The target is a protein from Anaerolineae annotated as containing a resolvase/invertase-type recombinase catalytic domain, and the binder is an antibody Fv.

Target sequence: MDTKPLTSHEPARYRLLLQGRLSADWNDWLTDFVVAYEGEGQLVVTTITGTVRDQAGLFGLLSYVRDLGVPLIAVEWIN

Starting Fv: VH: EVQLQQSGTVLARPGTSVKMSCKASGYTFAKYFIHWVKQRPGQGLEWIGSIFPGTGYTNYKQKFKGKAKLTAVTSASTAYMEVNSLTNEDSAVYYCTRLNPGRILDYWGQGTLVTVSA VL: DIQMTQTTSSLSASLGDRVTIGCRASQDVFGLLNWYQQKPDGAVRLLIYYTKHLYSGVPSRFSGSGSGTHFSLTISNLEQEDIGTYFCHQSWDLPQTFGSGTKLEIK

A model of the two together, with the target as the first chain:
Amino acid sequence: MDTKPLTSHEPARYRLLLQGRLSADWNDWLTDFVVAYEGEGQLVVTTITGTVRDQAGLFGLLSYVRDLGVPLIAVEWIN
Amino acid sequence: EVQLQQSGTVLARPGTSVKMSCKASGYTFAKYFIHWVKQRPGQGLEWIGSIFPGTGYTNYKQKFKGKAKLTAVTSASTAYMEVNSLTNEDSAVYYCTRLNPGRILDYWGQGTLVTVSA
Amino acid sequence: DIQMTQTTSSLSASLGDRVTIGCRASQDVFGLLNWYQQKPDGAVRLLIYYTKHLYSGVPSRFSGSGSGTHFSLTISNLEQEDIGTYFCHQSWDLPQTFGSGTKLEIK
């Protein structure tokens, strides 16, 4: 089944790749998000995968990462 | 059950400093930003800045850099704001509020009234 | 800095009325437009986030709409408890900014 076109007002699943270990708590707001770590020490990266309400939700999440001062490596829409 | 309880009213003289507190409960304090908002009498809301207690990382609105200092003590689940060199322009209610990962200010403290008078 | 404009500073309405409060951003905020209620005693609570989403526990007579730089909050079937001041807020960029507020009174 091919992926349908993404629209701006529908839920969408994303993966974020961040440099370093995530120190924030997501449980209250993003309970369906999965956080994983790869590597050790200064080479550790964090992968956050989950569903946002809409594109505003994505931009809210990206701005939150910016607030934390954590370098963003990648953002990927996934189906 | 998330609650932000702020310290009581302050009466202060010009030229002095005030340090107010915001005690958090019902969530993991170190893992959420605390934001501070100023409201002068009869005026709107003005963002001051934020702190992430787990790292101590702060952001300030330019006009408040050097004027306000945000700190946090994670073992006490308490954020602090110190406002220095007080003038009449600093007379306001100061709110603390929590930012969630959706970048939404979802819980607010009751406010701390600061009155600066000669 | 992103300026948030609420041109109506006060609004007087009757119980049961439908009221609409407008808000304009000086630039795109990518849907990160929220609405807050401040009660007369100073208590502040979130009503609407991301332009149109109702926050948990907020009555369904509150609704939000808009896109780009133009936004509105609508209160249907106005009730006595709705007295207060309403602020729009953008959370896209720092410094975060609020509208000047619209005070709602019951006549």

The site combines a helical stretch, A56 to L68, with loop residues from S23 to W29 and at R53, D54 and G69. H: and L: mark the antibody's heavy and light chains, each numbered sequentially, and unprefixed residues belong to the target. Every structure and binding outcome here is computed, with nothing measured. Each variant is compared with the template, the best design so far.

What H:F33W with H:L99Q does, basically, is cut predicted binding sharply. In the template, H:F33 rests against Y64, D67 and L68, and H:L99 also meets Y64. The variant cannot be placed reliably, perhaps because a larger ring and a polar amide suit this greasy patch poorly.

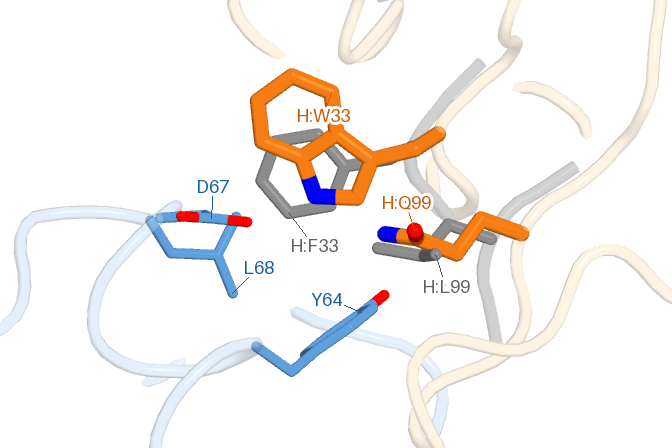
H:F33W and H:L99Q beside Y64, D67 and L68, with old side chains gray, new ones orange and target residues blue. These views use one predicted model apiece and draw its polar contacts as dashes; the text counts only contacts that most of the models share.

Under H:Y57D and H:N100Q, predicted affinity drops steeply. H:Y57 lies against D67 and L68, and H:N100 against W29, but the variant has no dependable pose. An aspartate near D67 could be repelled, though the longer amide beside W29 may also contribute.

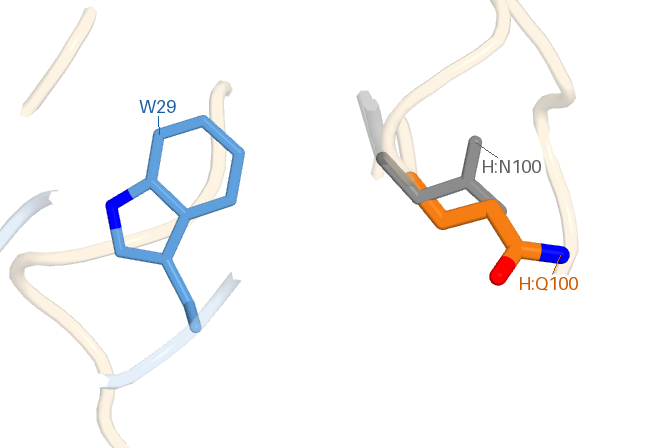
H:N100Q beside W29.

The predicted outcome for H:Y57R with L:W92F is a gain. The CDR-H2 arginine keeps the tyrosine's contact with L68, reaches G69 and hydrogen-bonds to the D67 backbone, a sensible arrangement at a helix end, where carbonyls are exposed. L:F92 gives up the tryptophan's contact with F59 but retains the backbone hydrogen bonds to S63 and R66. The credit cannot be divided, and both mutations enter the template.

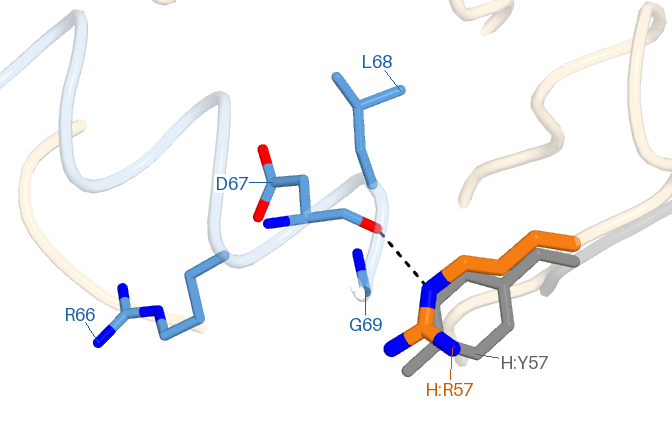
H:Y57R with R66, D67, L68 and G69.

What L:K52L with L:H53A does is leave predicted binding about where it was. L:K52 only grazes H9, and leucine finds no stable partner. Alanine at L:53 still touches R53 but loses the histidine's hydrogen bonds to R53 and D54, so these seem dispensable. The template stays.

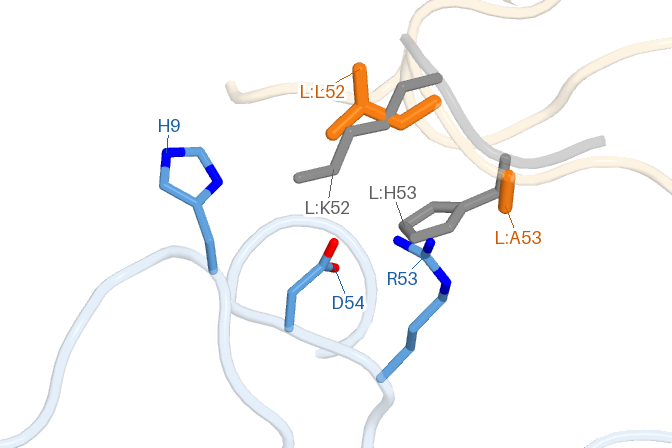
L:H53A and L:K52L with H9, R53 and D54.

Under H:P101F and H:G102H, modelled affinity falls a long way. In CDR-H3, H:P101 nestles against W26, W29 and Y64, while H:G102 skims W29 and G60. No trustworthy complex emerges. Bulky rings may not fit here, and replacing proline and glycine could also reshape the loop.

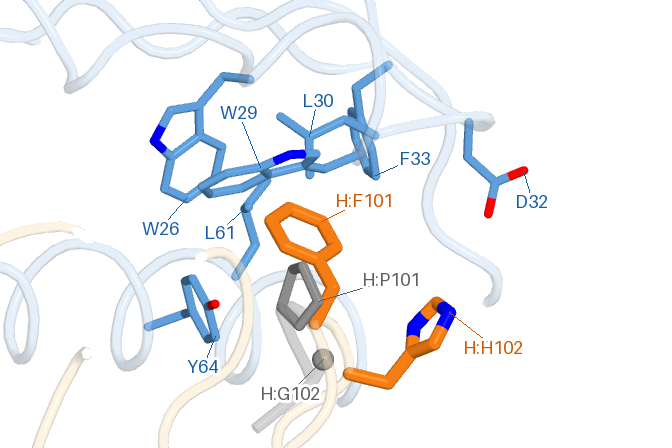
H:P101F and H:G102H among W26, W29, L30, L61 and Y64.

For H:P101E with L:Y50S, the predicted outcome is a heavy loss. Glutamate would bring charge into the proline's aromatic surroundings, and serine removes the ring that lies over W29, A56 and G57. Either could explain why the variant has no credible pose.

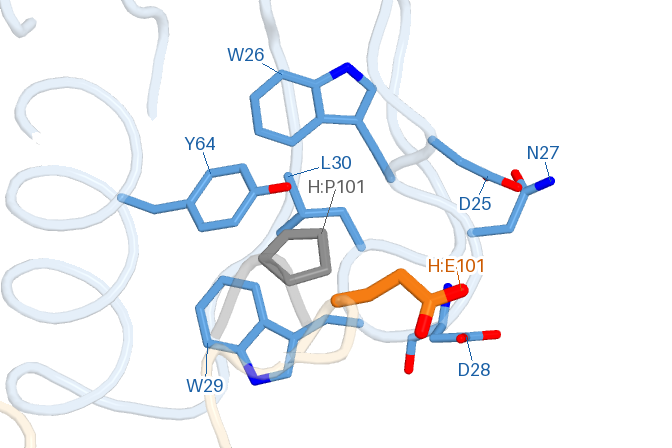
H:P101E, laid onto the template's pose, near W26, D28, W29 and Y64.

What H:P101K with L:H53V does is reduce predicted binding severely. Again the complex is too uncertain to read. Since alanine at L:53 was tolerated without the bonds to R53 and D54, suspicion falls on the lysine. Aromatic, acidic and basic replacements for H:P101 have all fared badly, although always with a second mutation.

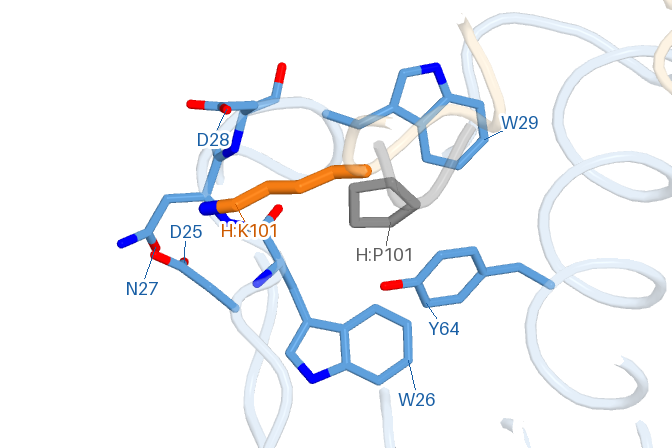
H:P101K, laid onto the template's pose, near W26, D28, W29 and Y64.

Under H:R57Y and L:L94E, predicted affinity holds steady. The restored tyrosine only brushes D67, losing the arginine's hydrogen bond and its contacts with L68 and G69. Glutamate replaces a marginal leucine contact with a like charge near D67. Both look unfavorable, so the contacts don't explain the tie, and it cautions against crediting the earlier gain to arginine alone. The template keeps H:R57 and L:L94.

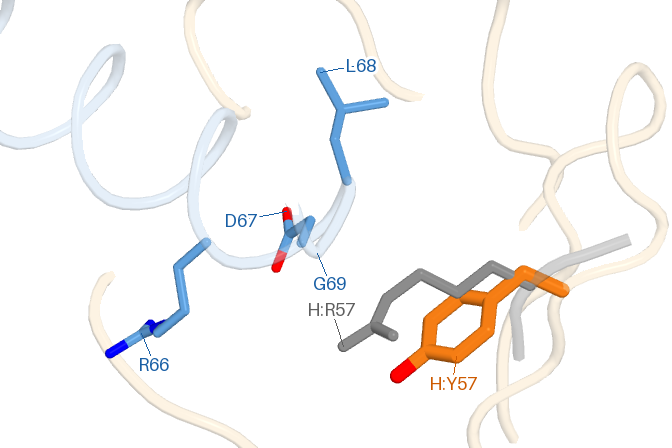
H:R57Y with R66, D67, L68 and G69.

The computed outcome for H:F33L with L:F30K is a large loss. H:F33 covers Y64, D67 and L68, and L:F30 leans on F59. With both rings gone, the Fv cannot be positioned with confidence, plausibly because neither leucine nor lysine offers a flat face to these aromatic partners.

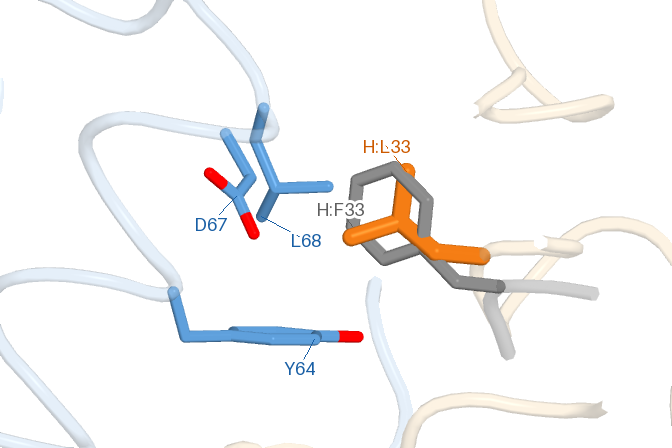
H:F33L beside Y64, D67 and L68.

What L:G31R with L:L32F does is weaken predicted binding greatly. L:G31 sits just within reach of A56, and L:L32 fits against F59 and G60. There is no reliable pose to inspect, but the small target residues let CDR-L1 approach closely, so added bulk may push it away.

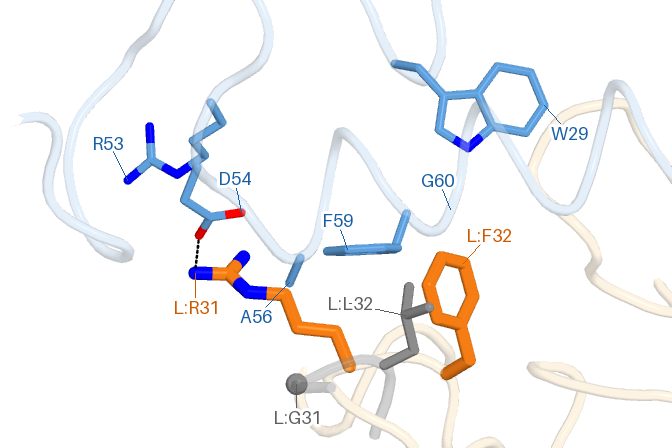
L:L32F and L:G31R near A56, F59 and G60.

Under H:R103S and L:K52S, predicted affinity goes up. H:R103 contacts G60 and S63 and forms a salt bridge with D67, but also sits near the positive R66. Serine trades the bridge and that repulsion for hydrogen bonds to the G60 and Y64 backbone, still touching G60. L:L94 now settles against D67, while H:R57 leaves G69. L:S52 has no lasting contact, where lysine only grazed H9, so H:S103 is the likelier cause. Both are carried into the template.

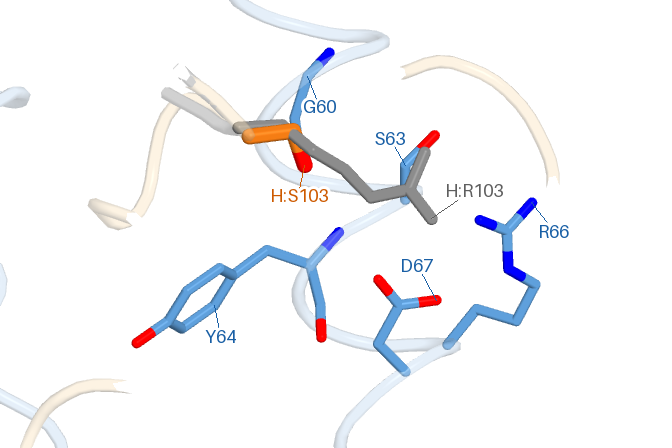
H:R103S with G60, S63, Y64, R66 and D67.

The predicted outcome for H:Y32N with L:D93A is a wash. Asparagine loses the tyrosine's packing and hydrogen bonds with D25 and D28, only skimming D25 and Y64, and alanine drops the salt bridge to R66. Water may compete for these polar partners, making the bonds worth little. Neither mutation is kept.

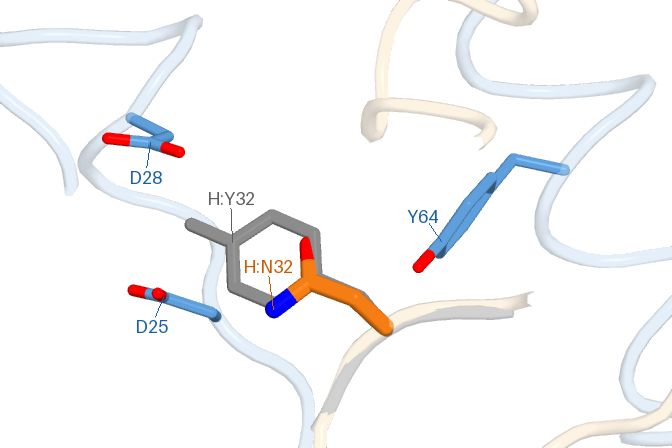
H:Y32N with D25, D28 and Y64.

What H:S103A with L:Y50F does is lower predicted binding. Each mutation removes a hydroxyl. H:A103 still touches G60 but loses the backbone hydrogen bonds, while L:F50 stays over A56 and G57 but loses its hydrogen bond and packing with W29. New contacts of H:P101 with W29 and L:L32 with A56 do not compensate, so at least one hydroxyl probably matters.

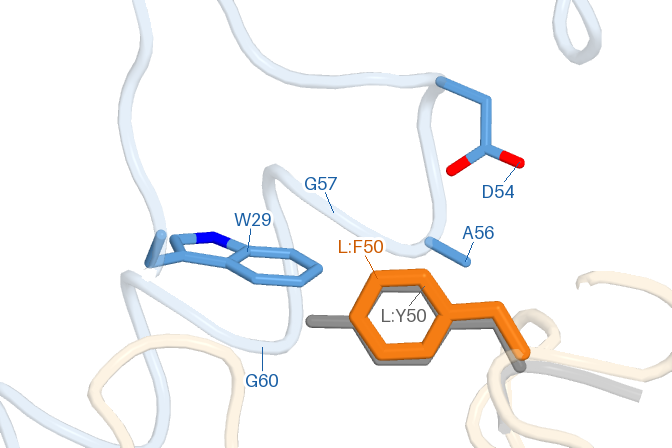
L:Y50F with W29, D54, A56, G57 and G60.

Under H:F52V and H:S103L, expected affinity goes down sharply, and the pose becomes uncertain. Valine may be too short to span A24 and L68 as H:F52 does. Leucine at H:103 cannot replace the hydrogen bonds to G60 and Y64. Arginine was accommodated there, so any trouble may lie in leucine's branching or lack of polarity more than its size.

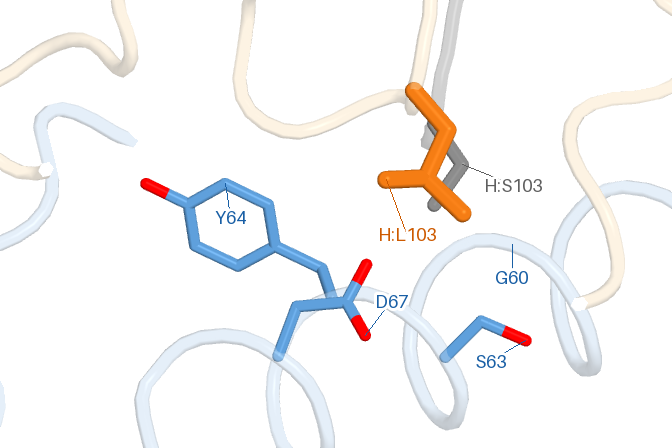
H:S103L with G60, S63, Y64 and D67.

For H:G102N with L:G31R, the modelled outcome is a major loss. The new side chains achieve little, with H:N102 grazing G60 and L:R31 grazing A56, much as the glycines did. CDR-H1 shifts, however: H:K31 leaves A24 and D25 for W29 and Y64, and H:Y32 loses its hydrogen bond to D25. This suggests that filling a glycine position disturbs how the Fv seats, though which one is unclear.

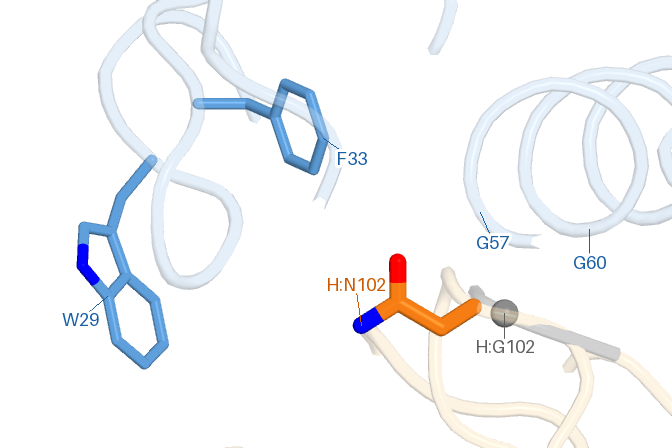
H:G102N with W29, F33, G57 and G60.

What H:F52L with L:D93E does is leave predicted binding essentially unchanged. Leucine gives up the ring's packing with A24 and L68 for glancing contacts with Y64 and L68, and glutamate loses the R66 salt bridge. H:Y32 lets go of D25, but H:K31 swaps its backbone bond to D25 for a salt bridge, H:R57 bonds to the L68 backbone and H:P101 meets W29. These shifts may cancel, and the template stands.

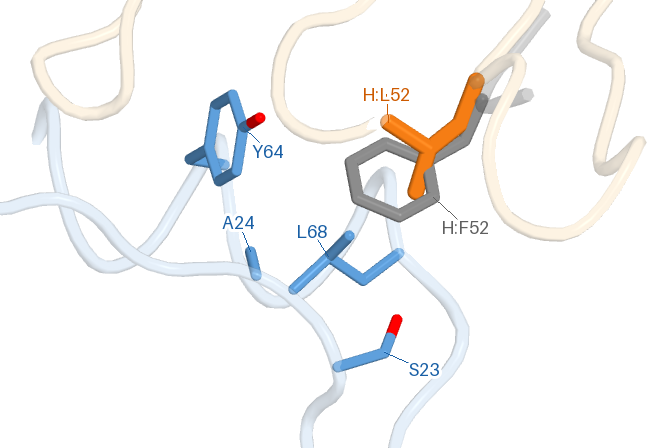
H:F52L with S23, A24, Y64 and L68.

The best design overall carries H:Y57R, H:R103S, L:K52S and L:W92F. It is predicted to bind far better than the starting Fv, with a confidently modelled interface.

Final Fv: VH: EVQLQQSGTVLARPGTSVKMSCKASGYTFAKYFIHWVKQRPGQGLEWIGSIFPGTGRTNYKQKFKGKAKLTAVTSASTAYMEVNSLTNEDSAVYYCTRLNPGSILDYWGQGTLVTVSA VL: DIQMTQTTSSLSASLGDRVTIGCRASQDVFGLLNWYQQKPDGAVRLLIYYTSHLYSGVPSRFSGSGSGTHFSLTISNLEQEDIGTYFCHQSFDLPQTFGSGTKLEIK

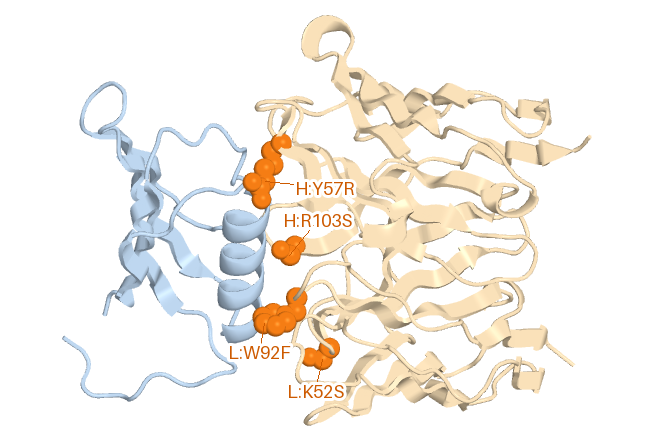
The whole final complex, with the target pale blue, the binder pale orange and side chains that differ from the start as orange spheres.

The predictions favor a close, largely hydrophobic fit to this target's aromatic residues, with the caveat that every mutation was tested in a pair. That means proline at H:101 against W26 and Y64, phenylalanine at H:33 and leucine at H:99 around Y64, and phenylalanine at L:30 and leucine at L:32 against F59. W29 is served by H:N100 and by tyrosine at L:50, which supplies both a ring and a hydroxyl. Along the helix, the predictions favor hydrogen bonds to the backbone, from a small serine at H:103 and, less certainly, arginine at H:57.

The polar contacts of H:Y32, L:H53 and L:D93 appear negotiable, as does the side chain at L:52, and H:52 tolerates leucine. The predictions argue against replacing H:P101, adding side chains at H:G102 or L:G31, making H:103 nonpolar, or bringing charge into the aromatic patches.